# Mutational analysis of a minibinder against a bacterial zinc- or iron-chelating domain-containing protein

Target sequence: MTPVTAMKRKKNRSLKEKYPSSEPCSCEICRSYCARPGWWTVEEAAQAIRAGYGGRMMLEIAPDMTFGVLSPAFKGCEGNFALQEYANNGCNFMRNGLCELHGTGFEPLECLFCHHERKGLGQKCHEDIEKDWNSAAGKRLVNRWVNTNL

Starting minibinder, 92 residues: MKKRKMTYKKDGVEIVIERISERTGSIVIKVSVPLSESREKAVEKALSILKGYVKFFKDIFGDNFHVEEIYTEEKDGRVIAIARYRYDEEED

Structure prediction before any mutation:
């Protein structure tokens, strides 16, 4: 017996399935991706908060004010709004050319996806993570982070 | 716990979110704009931005998000729109 609904169950891939981690690479191009913080998914950010990283995040609110994203902070934006004038300071988790989140299990999906062999694929990944934050779960996490962080 | 605040500035607009009471859990959102055109237009702009932030925080947690007051004031050549609220945490 073949249920009709069972025939269509493979269409809803998780973000981790759509954007698998790349192989580690230390080339100049891949190192340049680490200069700016990549985005966590909502669930990844929730786990990072539980692990104690909440004070090292920043909040970027969409221009239409309908949702926000918690990401690793630029140096100087920890626990604050993302200020683009601080973008050139780089990610606060980068120390001496190494990411403090590497190997911890808390490295953002976007950071793990980016690779020199994946040029041109990062925009779709970024947009799909944005949709994850533009959700009830994302809005609840941002509001909780703001109220708890204060 | 110490009081903390978050600040955003762009294009002459300043937004501050700050916990003002640990006892009640009250938080304020302040939107500050310059009086560069007219007081009435500055008030309108500050309130419009403030309402966007209030809606942002209310959208999911209606019963857990309690706006206590909204008002404006003028200080140092700026209009400041203020919303005071509290947020009840959900039990897990």

The site on the target, a bacterial zinc- or iron-chelating domain-containing protein, comprised strand residues I61, F81 and L83, the M65–F67 loop, and the C-terminal helix leading to L150. In the starting design, the binder's first strand laid M6, T7 and Y8 along target N80, F81 and L83, while binder R4, M6, I17, R19 and I27 surrounded target L150. The binder's first helix placed Y53 and F56 around target M65, and I60 and F61 against the target helix.

All structures and changes in binding reported here were computed, not measured. Each variant was made by mutating the incumbent, the best binder design up to that point.

## 1. D59S

The D59S variant was predicted to outperform the starting design in binding the target. In the binder's first helix, D59 had only grazed target K139, whereas serine rested against target T66 and hydrogen-bonded to its backbone. Binder K55 and F56 also gained hydrogen bonds to the backbone of target D64 and M65, although F56 lost target G68. A small, neutral side chain probably let the helix settle against this loop. D59S was carried forward.

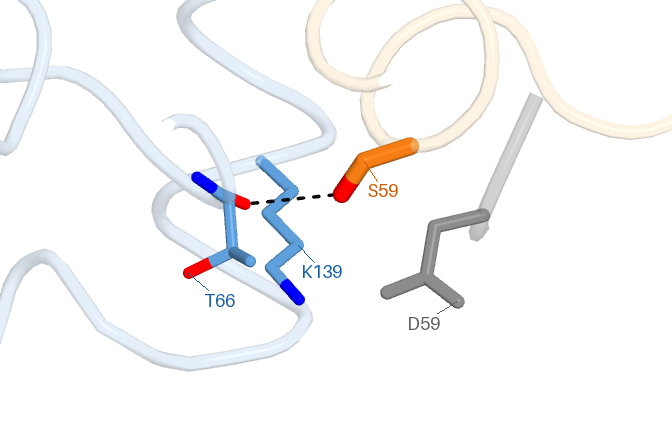
D59S beside target T66 and K139, with the old side chain in gray, the new one in orange and target residues in blue. These views use one predicted model apiece and draw its polar contacts as dashes; the text follows the consensus of the predictions, so the two can differ.

## 2. K3L and S59D

The modelled interaction of the K3L/S59D variant lost a great deal of strength against the incumbent. The binder could not be placed reliably. Restoring aspartate removed the serine that had bonded to target T66, while binder K3, in the N-terminal loop, had made no lasting contact. The reversion plausibly contributed, but K3L may also have been costly.

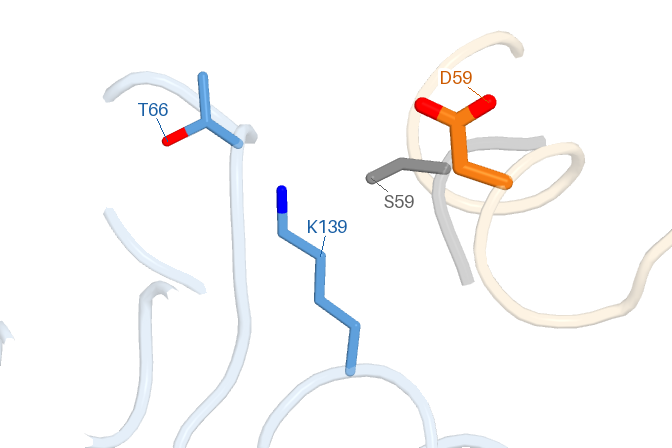
S59D with target T66 and K139.

## 3. R4L

Carrying R4L, the design was predicted to be a far weaker binder than the incumbent. Binder R4 had only brushed target N149 and L150, yet leucine left no dependable binding mode. Such light contacts did not explain so large a loss.

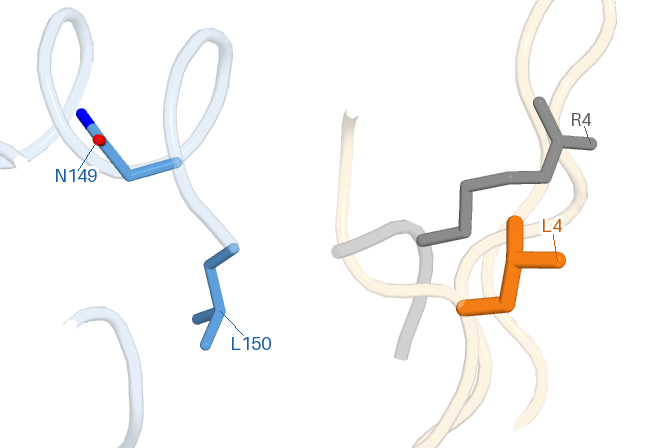
R4L near target N149 and L150.

## 4. F56Y and S59R

Computed binding of the F56Y/S59R variant fell far short of the incumbent's. No trustworthy complex emerged. Binder F56 had lain among target L59, I61, M65 and F67, a nonpolar patch where an added hydroxyl might lack a partner. Arginine may likewise have been too large for the serine's place against target T66. The two effects were not separated.

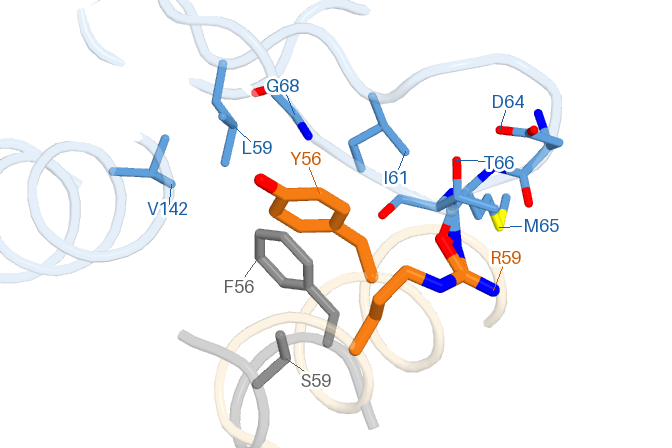
F56Y and S59R with target L59, I61, M65, T66 and neighbouring residues.

## 5. R4G and S21D

The predicted interaction of the R4G/S21D variant gained strength over the incumbent. Binder G4 touched target N149 and L150 as lightly as arginine had, and position 21, on the second strand, made no persistent contact before or after. The contacts therefore left the gain unexplained, although glycine may have helped the loop adapt to the target's C-terminus. Both mutations were kept.

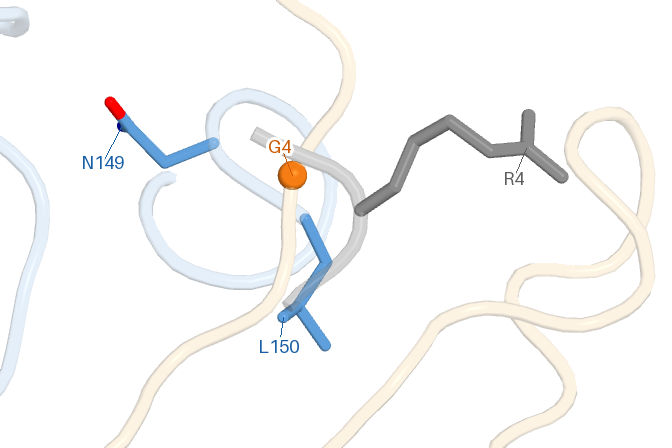
R4G beside target N149 and L150.

## 6. Y8S and K10H

With Y8S and K10H, the design was expected to be a much stronger binder than the incumbent. On the binder's first strand, Y8 had leaned on target F81 and L83. Serine stayed against F81 and hydrogen-bonded to its backbone, while H10 met target Y86, where lysine had made no stable contact.

Binder G4 also gained a backbone hydrogen bond with target N149, and binder M6 exchanged target L59 for V146 and N149. The helix's hydrogen bonds to target D64 and M65 were lost. Together, the mutations apparently seated the strand more closely, though neither could be credited alone. Both were carried forward.

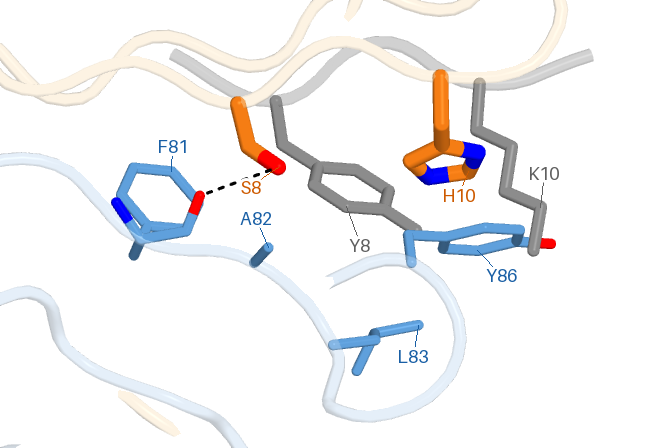
Y8S and K10H with target F81, A82, L83 and Y86.

## 7. F56N

The F56N variant underperformed the incumbent in predicted binding. From the binder's helix, phenylalanine had spanned target L59, I61, M65, F67 and G68, whereas asparagine reached only M65. The short polar amide probably left much of this hydrophobic patch uncovered.

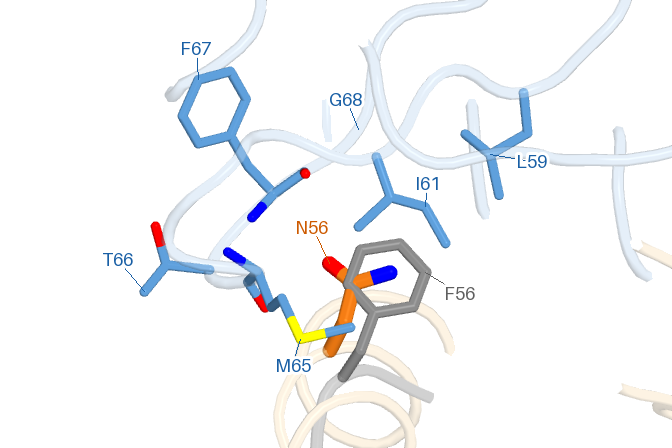
F56N with target L59, I61, M65, F67 and G68.

## 8. Y85N

The interaction computed for the Y85N variant was weaker than the incumbent's. Neither residue at this position on the fifth strand steadily contacted the target. Elsewhere, binder M6 lost target V146 and N149, and binder T7 lost its backbone bond with target F81, although the helix regained its bonds to target D64 and M65. The tyrosine may have supported the fold that positioned the first strand.

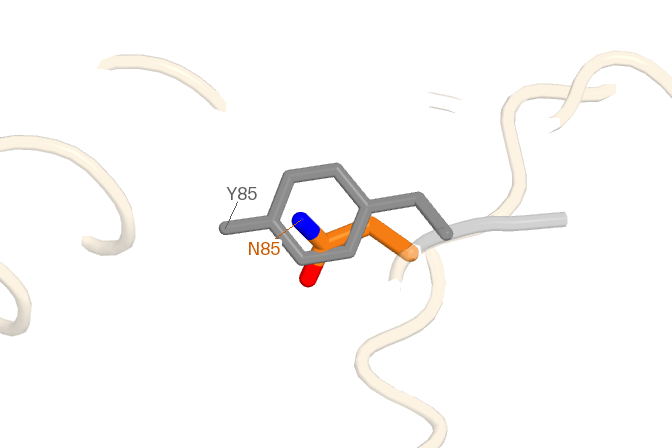
Y85N, with no target residue close enough to be drawn.

## 9. K51L

Carrying K51L, the design was predicted to bind about as well as the incumbent. Neither side chain at this helical position engaged the target, and a new contact between binder F61 and target N143 brought no evident benefit. The mutation was not kept.

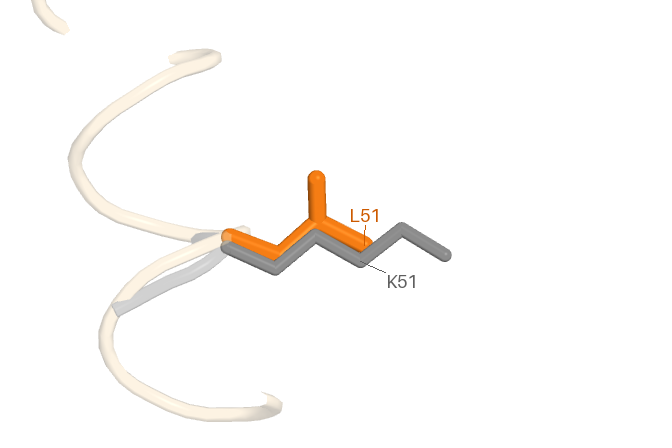
K51L, with no target residue near enough to show.

## 10. L50A and T72V

Modelled binding of the L50A/T72V variant fell below the incumbent's. Both positions, in the binder's first helix and fourth strand respectively, lacked lasting target contacts throughout. Binder M6 lost target V146 and binder F56 lost target G68, while the helix gained hydrogen bonds to target D64, M65 and T66. Altered packing within the binder was a possible cause, but it could not be assigned to either mutation.

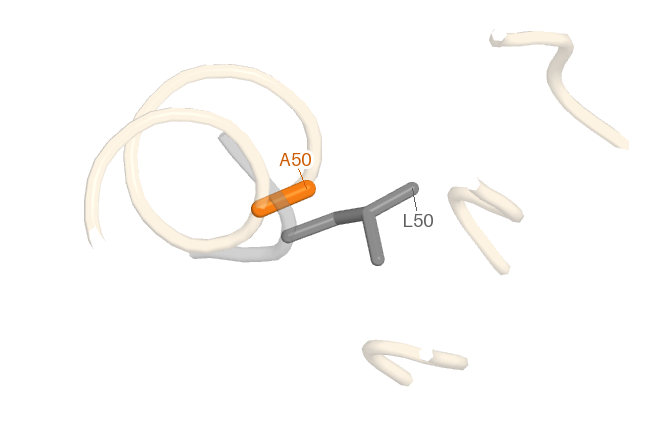
L50A, with no target residue within drawing range.

## 11. K3N

The predicted interaction of the K3N variant kept roughly the strength of the incumbent's. Lysine and asparagine each merely skimmed target N149, suggesting that this loop position did not need a positive charge. The incumbent was retained.

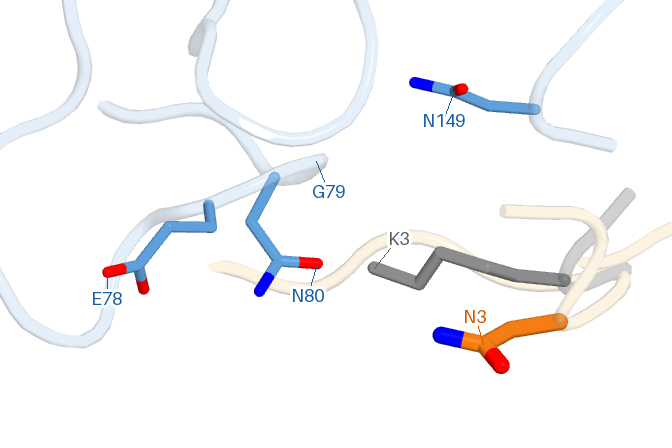
K3N with target E78, G79, N80 and N149.

## 12. T72V and Y87L

With T72V and Y87L, the design was expected to be a weaker binder than the incumbent. Binder Y87, on the fifth strand, had no steady contact in the incumbent, and leucine only grazed target N147. Position 72 remained out of contact. Binder F56 and F61 lost target G68 and V146 respectively, while the hydrogen bonds to target D64–T66 returned. T72V was shared with variant 10, which made it a suspect, but it was not tested alone.

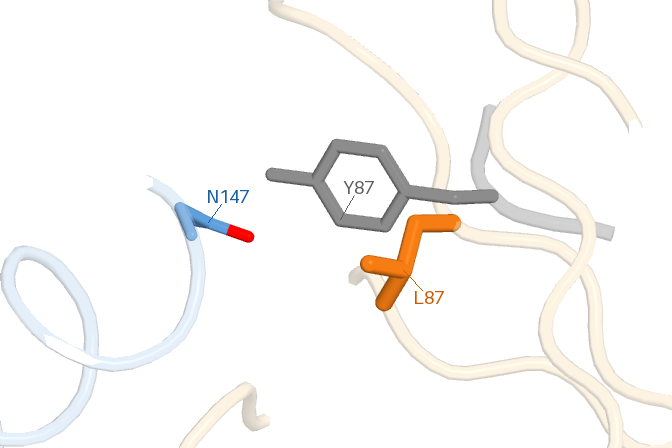
Y87L near target N147.

## 13. I15Y

The I15Y variant greatly underperformed the incumbent in computed binding. Both side chains lay against target F81 from the binder's second strand, and binder F61 gained target N143, so the contacts did not account for the loss. A larger ring bearing a hydroxyl may have fitted poorly where isoleucine had sat.

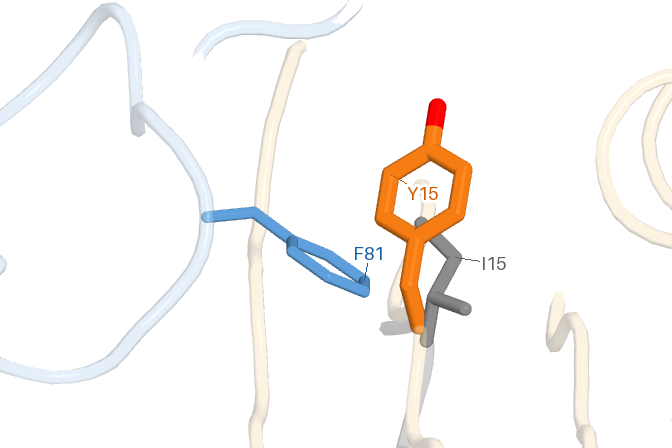
I15Y against target F81.

## 14. M6N and F56W

The modelled interaction of the M6N/F56W variant was far weaker than the incumbent's. Its position on the target was uncertain. Binder M6 had nestled among target N80, F81, W145, V146, N149 and L150, and binder F56 had covered the patch around target I61. Asparagine was plausibly too short and polar for the former site and tryptophan too bulky for the latter, but either mutation could have dominated.

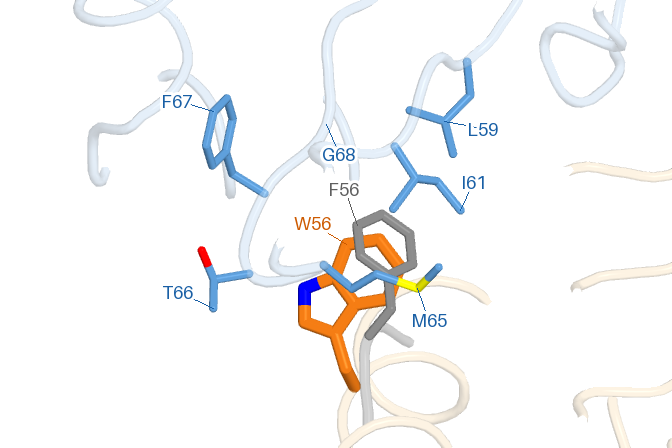
F56W with target L59, I61 and M65 through G68.

## 15. I27V and F61N

Carrying I27V and F61N, the design was predicted to bind much like the incumbent. On the third strand, valine made fuller contact with target L150 than isoleucine had. In the helix, F61 had rested on target V146, whereas asparagine only brushed target N143. Hydrogen bonds to target N147 and N143 were lost as those to D64–T66 returned, so gains and losses may have cancelled. Neither mutation was kept.

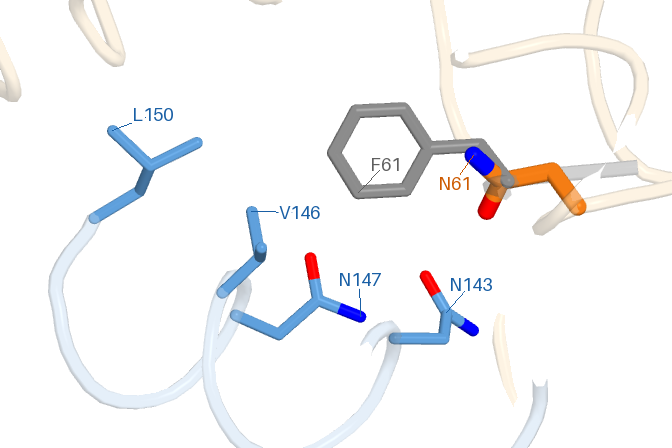
F61N with target N143, V146, N147 and L150.

## 16. M6Q and I17V

Predicted binding of the M6Q/I17V variant lagged far behind the incumbent's. Glutamine kept only a glancing contact with target F81 in place of methionine's broad packing, and valine lost isoleucine's hold on target F81 and L150. The binder shifted, bringing its F57 onto target F81, while its G4 and T7 lost their backbone hydrogen bonds. The paired mutations probably dismantled a hydrophobic cluster that had held the strands in place.

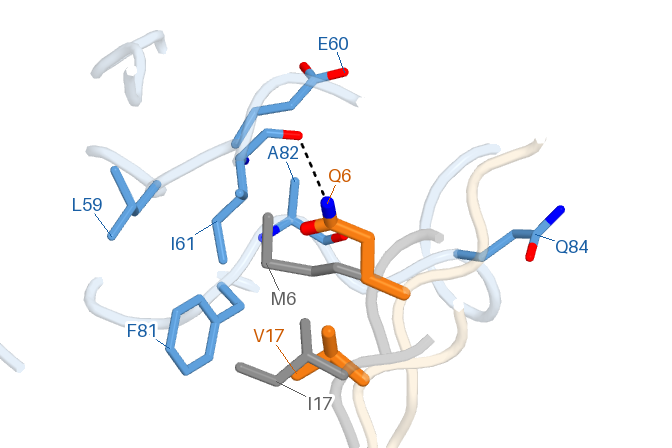
M6Q and I17V, with the old binder laid onto the new pose, near target L59, I61, F81 and A82.

## 17. T7S and Y53F

The computed interaction of the T7S/Y53F variant lost strength against the incumbent. In the binder's helix, F53 kept tyrosine's contacts with target I61, M65 and F81. Binder S7 still bonded to target N80, but both S7 and S8 lacked the earlier hydrogen bonds to the target's F81 backbone. A new bond from binder H10 to target E85 did not compensate. Threonine's stronger preference for strands may have mattered, although an effect of Y53F could not be excluded.

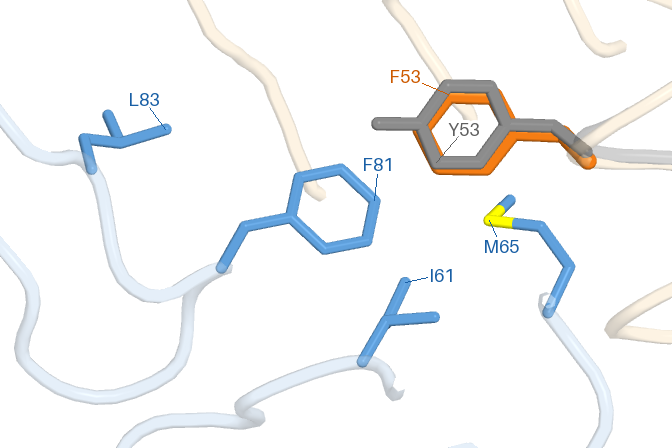
Y53F with target I61, M65, F81 and L83.

## 18. G4R and H10I

With G4R and H10I, the design was expected to be a much weaker binder than the incumbent. Arginine lost glycine's backbone hydrogen bond with target N149, and isoleucine lost histidine's contact with target Y86. Binder T7 and S8 also gave up their hydrogen bonds to target F81, and binder I15 its contact with that residue. The first strand appeared to have loosened from both ends.

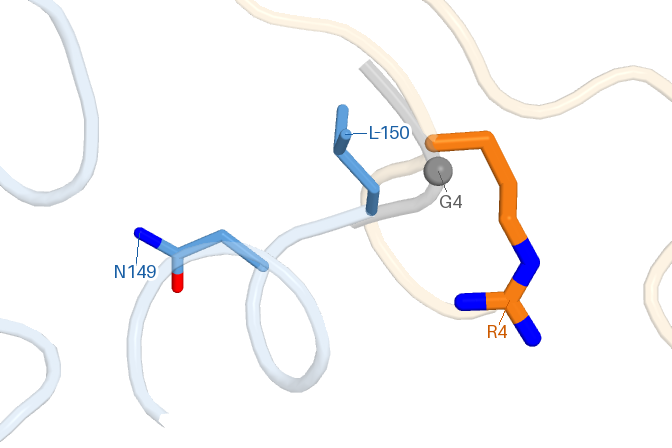
G4R beside target N149 and L150.

## Final design and interface requirements

The best design was variant 6, which carried R4G, Y8S, K10H, S21D and D59S. It was predicted to bind far better than the starting design, and its interface was modelled with confidence.

Final sequence: MKKGKMTSKHDGVEIVIERIDERTGSIVIKVSVPLSESREKAVEKALSILKGYVKFFKSIFGDNFHVEEIYTEEKDGRVIAIARYRYDEEED

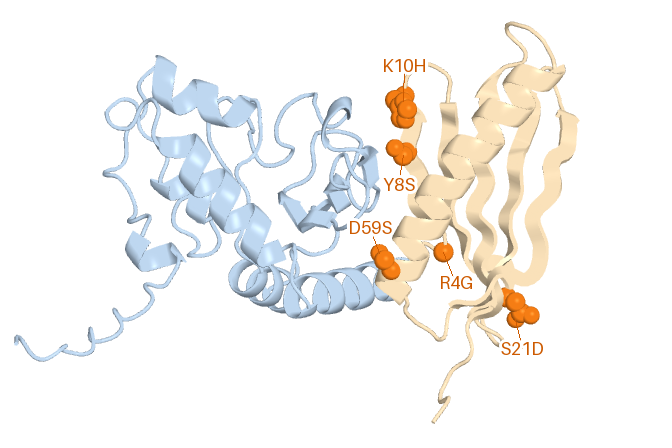
The final complex, with the target in pale blue, the binder in pale orange and side chains that differ from the start as orange spheres.

The predictions favored a first strand hydrogen-bonded to target N80 and F81 through binder T7 and a small, polar S8. It was flanked by binder G4, whose backbone bonded to target N149, and by binder H10 and D11, which met target Y86. The preferences for G4, T7, S8 and H10 were inferred largely from paired mutations.

They also favored well-fitted nonpolar side chains: a flexible methionine at binder position 6 between target F81 and the C-terminal helix, isoleucines at 15 and 17 against target F81, and an aromatic ring at 53 with phenylalanine at 56 over target I61 and M65. Binder R19 hydrogen-bonded to target N147 and L150, and serine was preferred to aspartate at binder position 59.

The predictions argued against polar replacements for binder M6 or F56, added bulk at 15 or 56, and leucine or arginine at 4. Mutations away from the interface, such as Y85N, were not necessarily harmless. Hydrogen bonds to the target's D64–T66 loop also appeared in variants predicted to bind more weakly, so they seemed a poor trade for a well-seated first strand and intact hydrophobic packing.